# Nanobody variants against a RelE/ParE family toxin

A phenylalanine near the start of the target chain distinguished this site, because the modelled nanobody both hydrogen-bonded to its backbone and packed against it. The target was a bacterial RelE/ParE family toxin from a type II toxin-antitoxin system. All structures and outcomes described here were computed from predicted interfaces, and none was measured.

Target sequence: MHELIFTPQADADLREIENNPSQRNILKAVRKCLGLLETNLRHPSLETHEFRSLKGLNGEKVYEAYVQQKTPGAYRVFWYYGPERGMITIVAITPHP

Starting nanobody: QVQLQESGGGLVQPGSSLRLSCAASGFTFSDYYMHWVRQAPGKGPEWVSIISANSDYTNYATSVKGRFSISRDNPSKTLYLQMNSLRPEDSAVYYCARNIKNRVIIGSIRGLDYRGQGTQVTVSS

A model of the two together, with the target as the first chain:
């Protein structure tokens, strides 16, 4: 179990999805992904791997989790461990080109 | 009814200390992250500090880090801000604010659902 902490960028990303009526299915998929990160970080559907071109503010390794959807331009959730034990920081929630 | 009531502000000289209090009611205080936010005349709100529900995590704006200390007492439903080494630029109305449930955001006022009426802090040079 992990507690999710959002950066201002991640919060803005999520609000953009929440405020767009055409993205209701994407919102549901993003919320499921966030729920899995919180309750079962090793769930296979997350397809978690390190995203080496990005680091946290203190050099933390950034991981990428897959938002399960069947359409091109699927969203990814970027996160790192911390700031404290039992916490993870959500850095961004974006479509992956 | 969520209610937050700040107190402890005042007029002080630079270098002084003040301790702000915030009395909370109408919700399960121990379930929520809490924040302090401040607003100087003619400026937008500025995030100051956050504390986790169980106090094991705190964080601060860079402008106050090392001088301010946030704390809480869950049995008495009270949030505190100890302000040391006060500067004229700390002059503002200080608000305690509740973080929305299930979305804790560091360094932003965008995740706050309720705030109190505020308490005025004036540091005269």
């Amino acid at each position: 179990m992990h507690e999710l902490i959002f950066t201002p960028q991640a919060d803005a990303d999520l609000r953009e999805i929440e405020n767009n009526p055409s993205q209701r299915n994407i919102l549901k998929a993003v919320r499921k992904c966030l729920g899995l990160l919180e309750t079962n970080l090793r769930h296979p559907s997350l397809e978690t791997h390190e995203f080496r071109s990005l680091k946290g503010l203190n050099g933390e390794k950034v991981y990428e989790a897959y938002v399960q959807q069947k359409t091109p331009g699927a969203y990814r959730v970027f996160w790192y461990y911390g700031p404290e034990r039992g916490m993870i920081t959500i850095v961004a929630i974006t479509p992956h080109p | 009814q969520v209610q937050l009531q700040e107190s402890g502000g005042g007029l002080v000289q630079p270098g002084s200390s003040l301790r702000l209090s915030c009395a909370a009611s109408g919700f399960t205080f121990s379930d929520y992250y809490m924040h302090w936010v401040r607003q100087a005349p003619g400026k937008g709100p500025e995030w100051v500090s956050i504390i986790s529900a169980n106090s094991d995590y705190t964080n601060y704006a860079t402008s106050v880090k090392g001088r301010f200390s946030i704390s809480r007492d869950n049995p008495s439903k009270t949030l505190y801000l100890q302000m040391n080494s006060l500067r004229p630029e700390d002059s503002a109305v200080y608000y305690c604010a509740r973080n929305i449930k299930n979305r804790v955001i560091i360094g932003s006022i965008r995740g706050l659902d309720y705030r109190g009426q505020g308490t005025q802090v004036t540091v005269s040079s």

Residues are numbered sequentially along each chain, without an antibody numbering scheme. The phenylalanine, F6, lay in a target strand running from E3 to T7. Nearby were a helix carrying P8, D11, L14, R15 and E18, and a patch formed by loop residues P83 and E84 with strand residue M87. The nanobody met the E3–T7 strand with CDR1 and CDR3, the helix with CDR3, and the patch with CDR2. Each trial was compared with the baseline, the best design up to that point, which was initially the starting nanobody.

1. Y33F in CDR1, combined with V104L in CDR3, was predicted to bind far worse. Y33 had hydrogen-bonded to target E3 and rested against E3 and I5, while V104 had touched I5 and paired its backbone with F6. The variant could not be placed reliably on the target. The missing hydroxyl or the longer leucine could have been responsible, but the trial did not separate them.

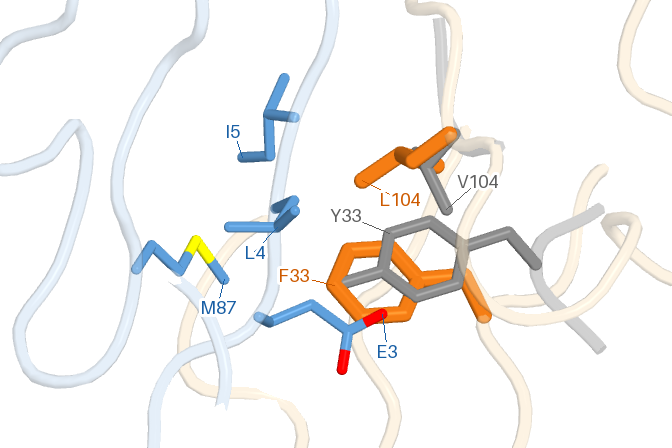
Y33F and V104L are shown near target E3, L4, I5 and M87, with old side chains in gray, new ones in orange and target residues in blue. Here and below, any dashes link polar atoms that lie close in one sampled model; only those that persist from model to model count as bonds in the text.

2. The CDR3 mutations R103N and G111Y together gave a large predicted loss. R103 had formed salt bridges with target D11 and E18 and lain against F6 and L14, whereas G111 had only grazed target R15. No dependable complex emerged. Asparagine lacks the reach and charge of arginine, and tyrosine adds bulk where glycine had none, so either mutation might have contributed.

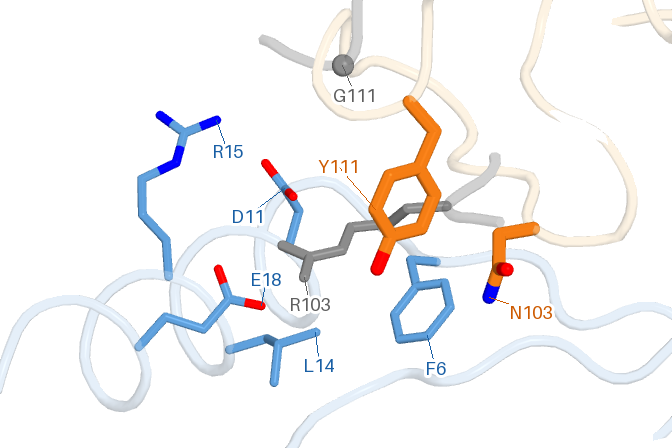
R103N and G111Y are drawn with target F6, D11, L14, R15 and E18.

3. V104A was disfavored by the calculation. Valine had packed against target I5 while its backbone bonded to F6, and the position of the alanine variant was uncertain. Alanine can make the same backbone bonds, so the loss more likely reflected reduced packing or its lower preference for an extended strand.

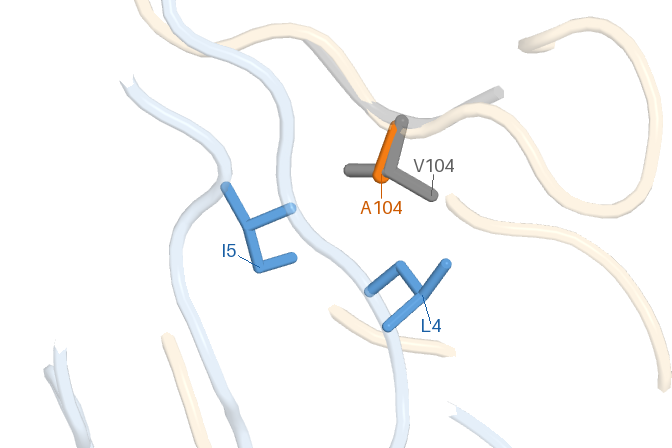
V104A appears beside target L4 and I5.

4. I105G, in CDR3, was predicted to be highly damaging. Isoleucine had leaned on target F6 and D11, where the strand gives way to the helix. With glycine, the prediction did not settle on a binding arrangement. Removing the side chain probably sacrificed that packing and loosened the stretch of CDR3 that paired with the target strand.

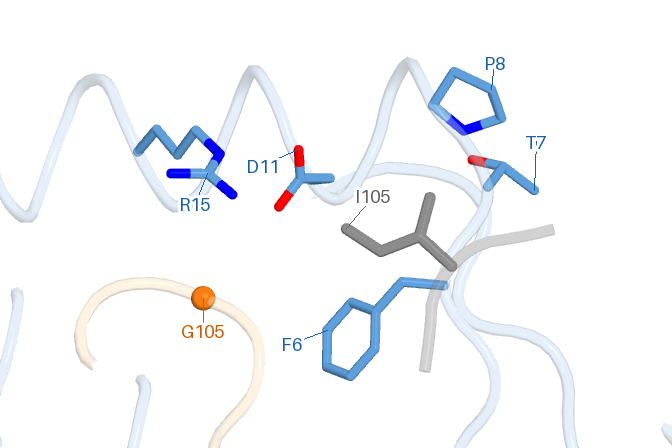
I105G is overlaid on the baseline's pose, with target F6, T7, P8, D11 and R15.

5. The CDR2 mutation Y57D was predicted to diminish binding sharply. The tyrosine had covered target P83, E84 and M87, and no trustworthy contacts could be assigned to its replacement. Aspartate offers little surface to proline and methionine, and its charge may also have been repelled by E84.

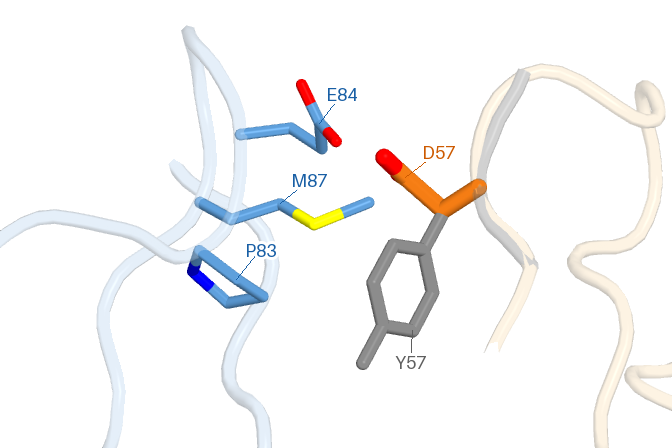
Y57D is superimposed on the baseline's pose near target P83, E84 and M87.

6. With Y33H, the nanobody was predicted to bind much worse. Tyrosine had supplied a hydrogen bond to target E3 and packing against E3 and I5, whereas the variant had no reliable placement. Histidine is also aromatic and able to form hydrogen bonds, but it is shorter and perhaps could not reach E3 in the same way.

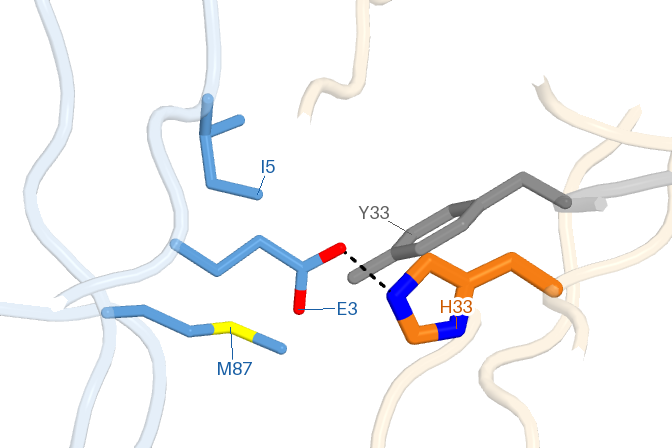
Y33H is shown with target E3, I5 and M87.

7. Pairing Y57F with R103F produced a predicted loss. Y57 had sat on the target patch around P83, and R103 had bridged to target D11 and E18. The new contacts remained unresolved. Phenylalanine kept the ring at position 57 but could not form salt bridges at 103, a plausible cost that this pair alone could not establish.

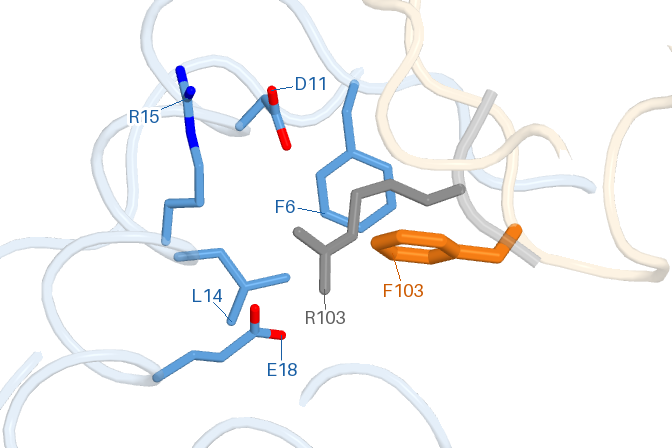
R103F is shown among target F6, D11, L14, R15 and E18.

8. I105L was predicted to bind worse. Isoleucine had fitted against target F6 and D11, and the leucine variant yielded no convincing complex. Since these side chains share size and hydrophobicity, the position of the branch seemed to matter. The loss was smaller than with glycine, as would be expected if nonpolar bulk did part of the work.

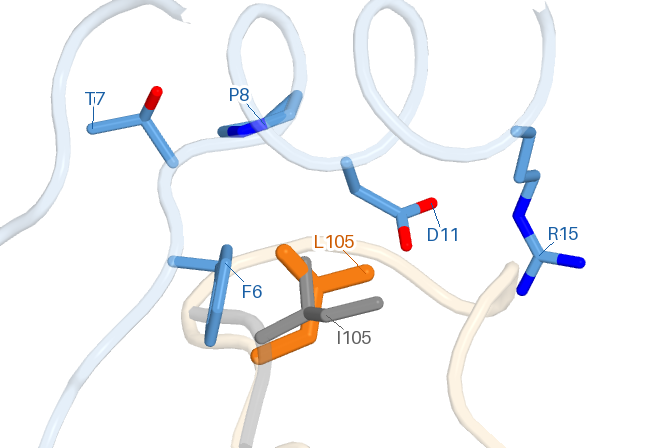
I105L is drawn alongside target F6, T7, P8, D11 and R15.

9. The calculation disfavored Y57I. How isoleucine would meet target P83, E84 and M87, the tyrosine's partners, was left uncertain. The penalty was milder than for aspartate, suggesting that this patch accepted a nonpolar side chain more readily than an acidic one but was better served by a broad ring.

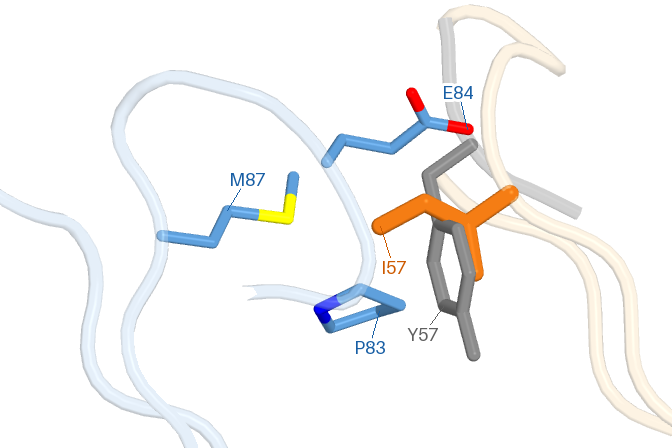
Y57I appears with target P83, E84 and M87.

10. A large predicted loss followed Y33E. Tyrosine's hydrogen bond to target E3 and its packing on I5 gave way to a poorly defined complex. Glutamate may have been repelled by E3, although histidine had also fared badly, so the loss of tyrosine's long, hydroxyl-tipped ring was the more general explanation.

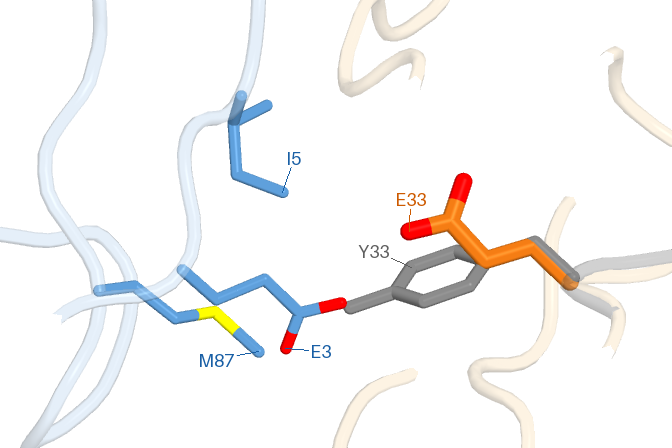
Y33E is laid onto the baseline's pose beside target E3, I5 and M87.

11. R103F on its own was predicted to be severely damaging. Arginine had combined packing on target F6 and L14 with salt bridges to D11 and E18, and the variant could not be positioned with confidence. A hydrophobic ring apparently could not replace the charge. The loss was greater than in trial 7, hinting that Y57F had softened it there, though the contacts did not show how.

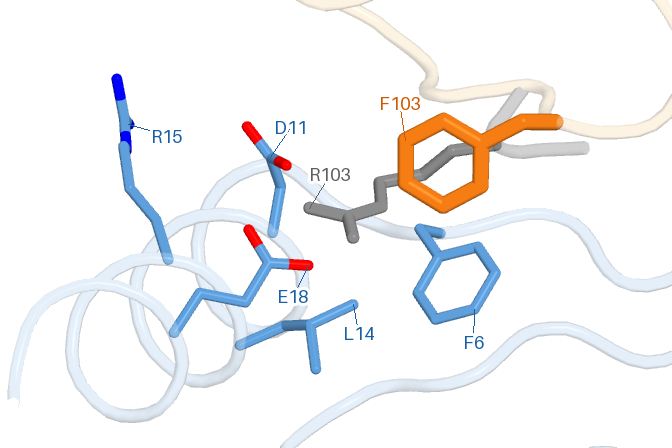
R103F is pictured with target F6, D11, L14, R15 and E18.

12. Y57R was strongly disfavored by the calculation. Arginine could in principle have paired with target E84, yet no credible arrangement replaced the tyrosine's packing on P83, E84 and M87. Both charges had now fared worse than isoleucine, which suggested that this patch rewarded packing more than charge pairing.

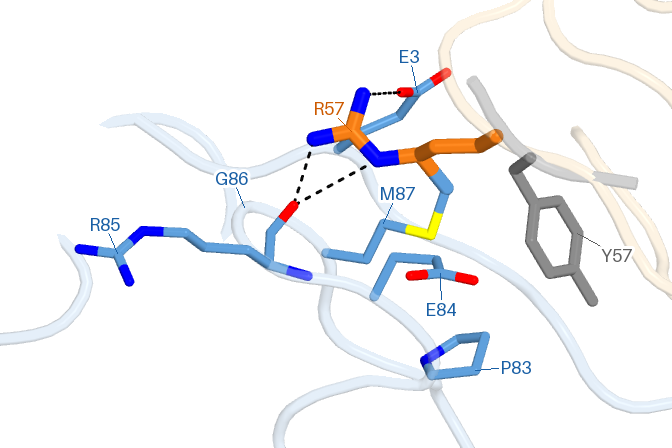
Y57R is shown with target E3 and the segment from P83 to M87.

13. I106V, in CDR3, was predicted to bind better. Like the isoleucine before it, valine packed against target I5 and hydrogen-bonded through its backbone to F6, so the contacts did not explain the gain. Valine keeps the β-branching that suits a strand, and its smaller size may have eased the fit. This variant replaced the starting nanobody as the baseline.

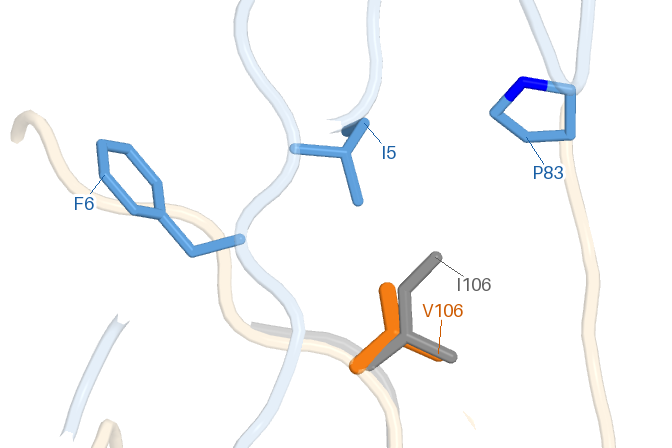
I106V is drawn next to target I5, F6 and P83.

14. Adding S108I in CDR3 to the I106V baseline was predicted to diminish binding greatly. Serine had nestled against P8 of the target helix, and the isoleucine variant lacked a well-defined binding mode. The space beside the rigid proline may have been too tight for a larger, branched side chain.

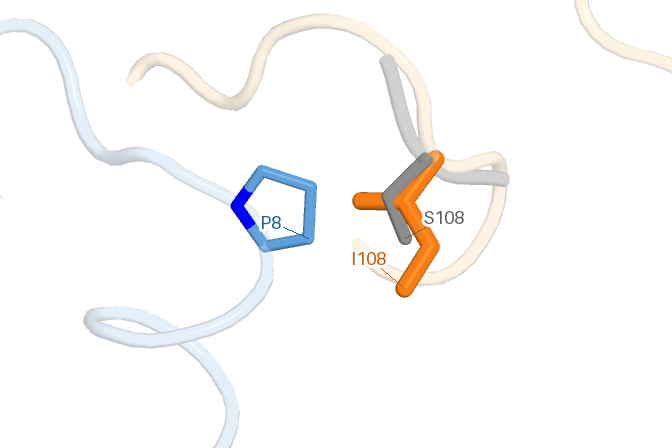
S108I appears beside target P8.

15. The CDR3 mutation I100A was predicted to be advantageous. Isoleucine had only brushed target R15, and alanine made no consistent contact with the target. No new interaction accounted for the gain, although trimming a peripheral side chain might have let the loop settle more easily. I100A joined I106V in the baseline.

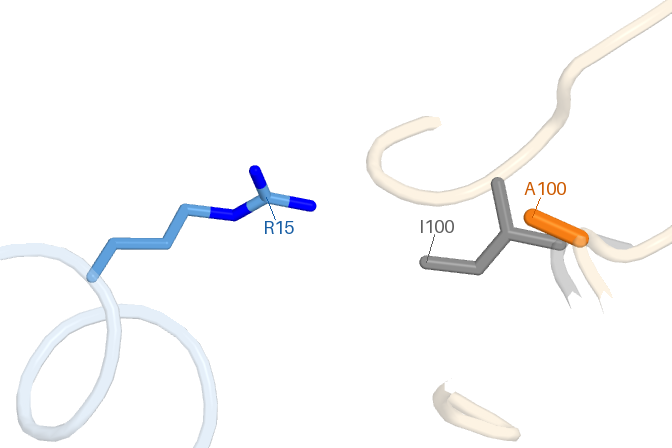
I100A is shown with target R15.

16. S108K brought a large predicted loss. Serine had rested on target P8, whereas the lysine variant could not be located reliably on the target. Lysine and isoleucine differ greatly in polarity but are both larger than serine, so crowding was the simplest inference covering both results.

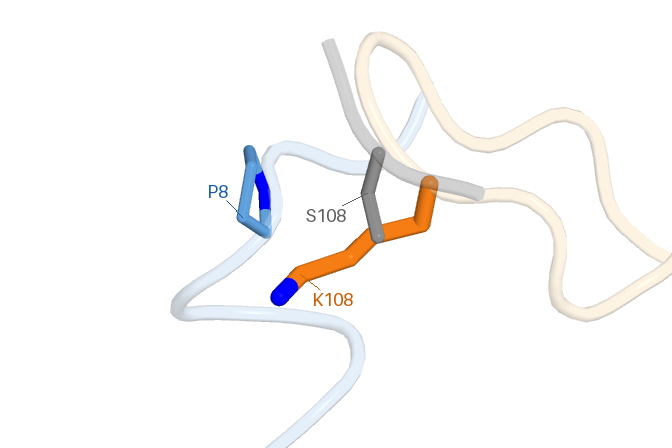
S108K is drawn near target P8.

17. D56N in CDR2 and I109P in CDR3 were together predicted to boost binding. Position 56 stayed in marginal contact with target E84 and M87, and position 109 had no persistent target contact before or after. Elsewhere, nanobody R110 gained a salt bridge with target D11. Asparagine may have relieved repulsion from E84, and proline may have stiffened CDR3 in a way that oriented R110, but neither mutation was tested alone. Both were carried forward.

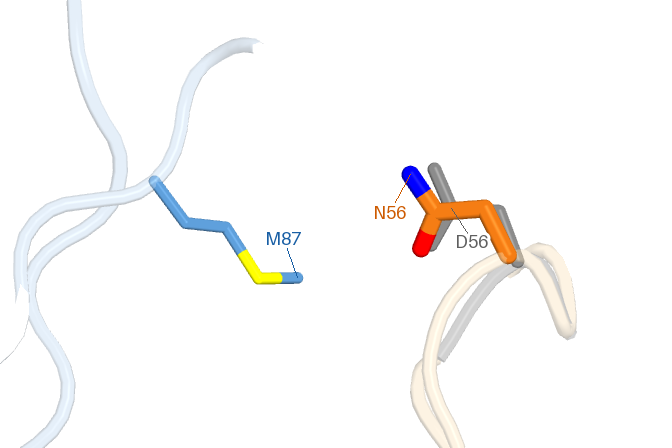
D56N is pictured with target M87.

The best design overall carried D56N, I100A, I106V and I109P. It was predicted to bind far better than the starting nanobody, and its interface was modelled with confidence.

Final nanobody: QVQLQESGGGLVQPGSSLRLSCAASGFTFSDYYMHWVRQAPGKGPEWVSIISANSNYTNYATSVKGRFSISRDNPSKTLYLQMNSLRPEDSAVYYCARNAKNRVIVGSPRGLDYRGQGTQVTVSS

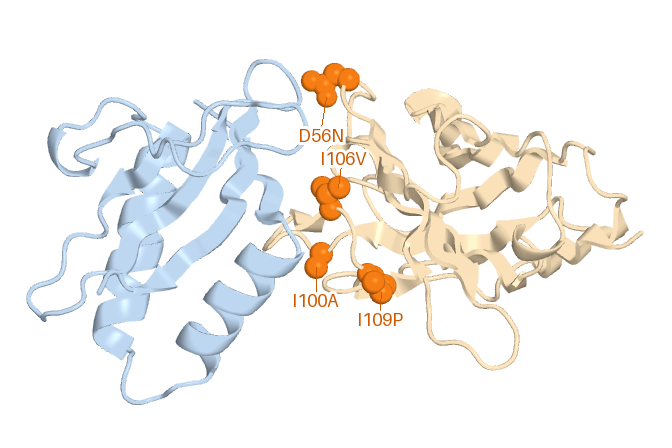
The whole final complex is shown with the target in pale blue, the nanobody in pale orange and the side chains that differ from the start as orange spheres.

Taken together, the predictions favored a binder that paired its CDR3 backbone with target F6 through β-branched residues. Valines at 104 and 106 packed on target I5, and the isoleucine between them at 105 lay against D11. Facing the helix, they favored arginine at 103, which offered both packing on target F6 and L14 and charge for D11 and E18. Nanobody R110 also bridged to D11 in the final model despite lying near the like-charged target R15, although it was never varied. Tyrosine was favored at 33, where it hydrogen-bonded to target E3, and at 57, where it spread over target I5, P83, E84 and M87.

The predictions argued against shrinking positions 104 or 105, shifting the branch at 105, removing the charge at 103, placing histidine or glutamate at 33, exchanging the ring at 57 for a charged or aliphatic side chain, and putting bulky residues at 108 beside target P8. Because those variants gave uncertain complexes, the reasons for their losses remained inferences. The predicted gains came from keeping the main contacts while trimming position 106 and adjusting residues at the margin of the interface.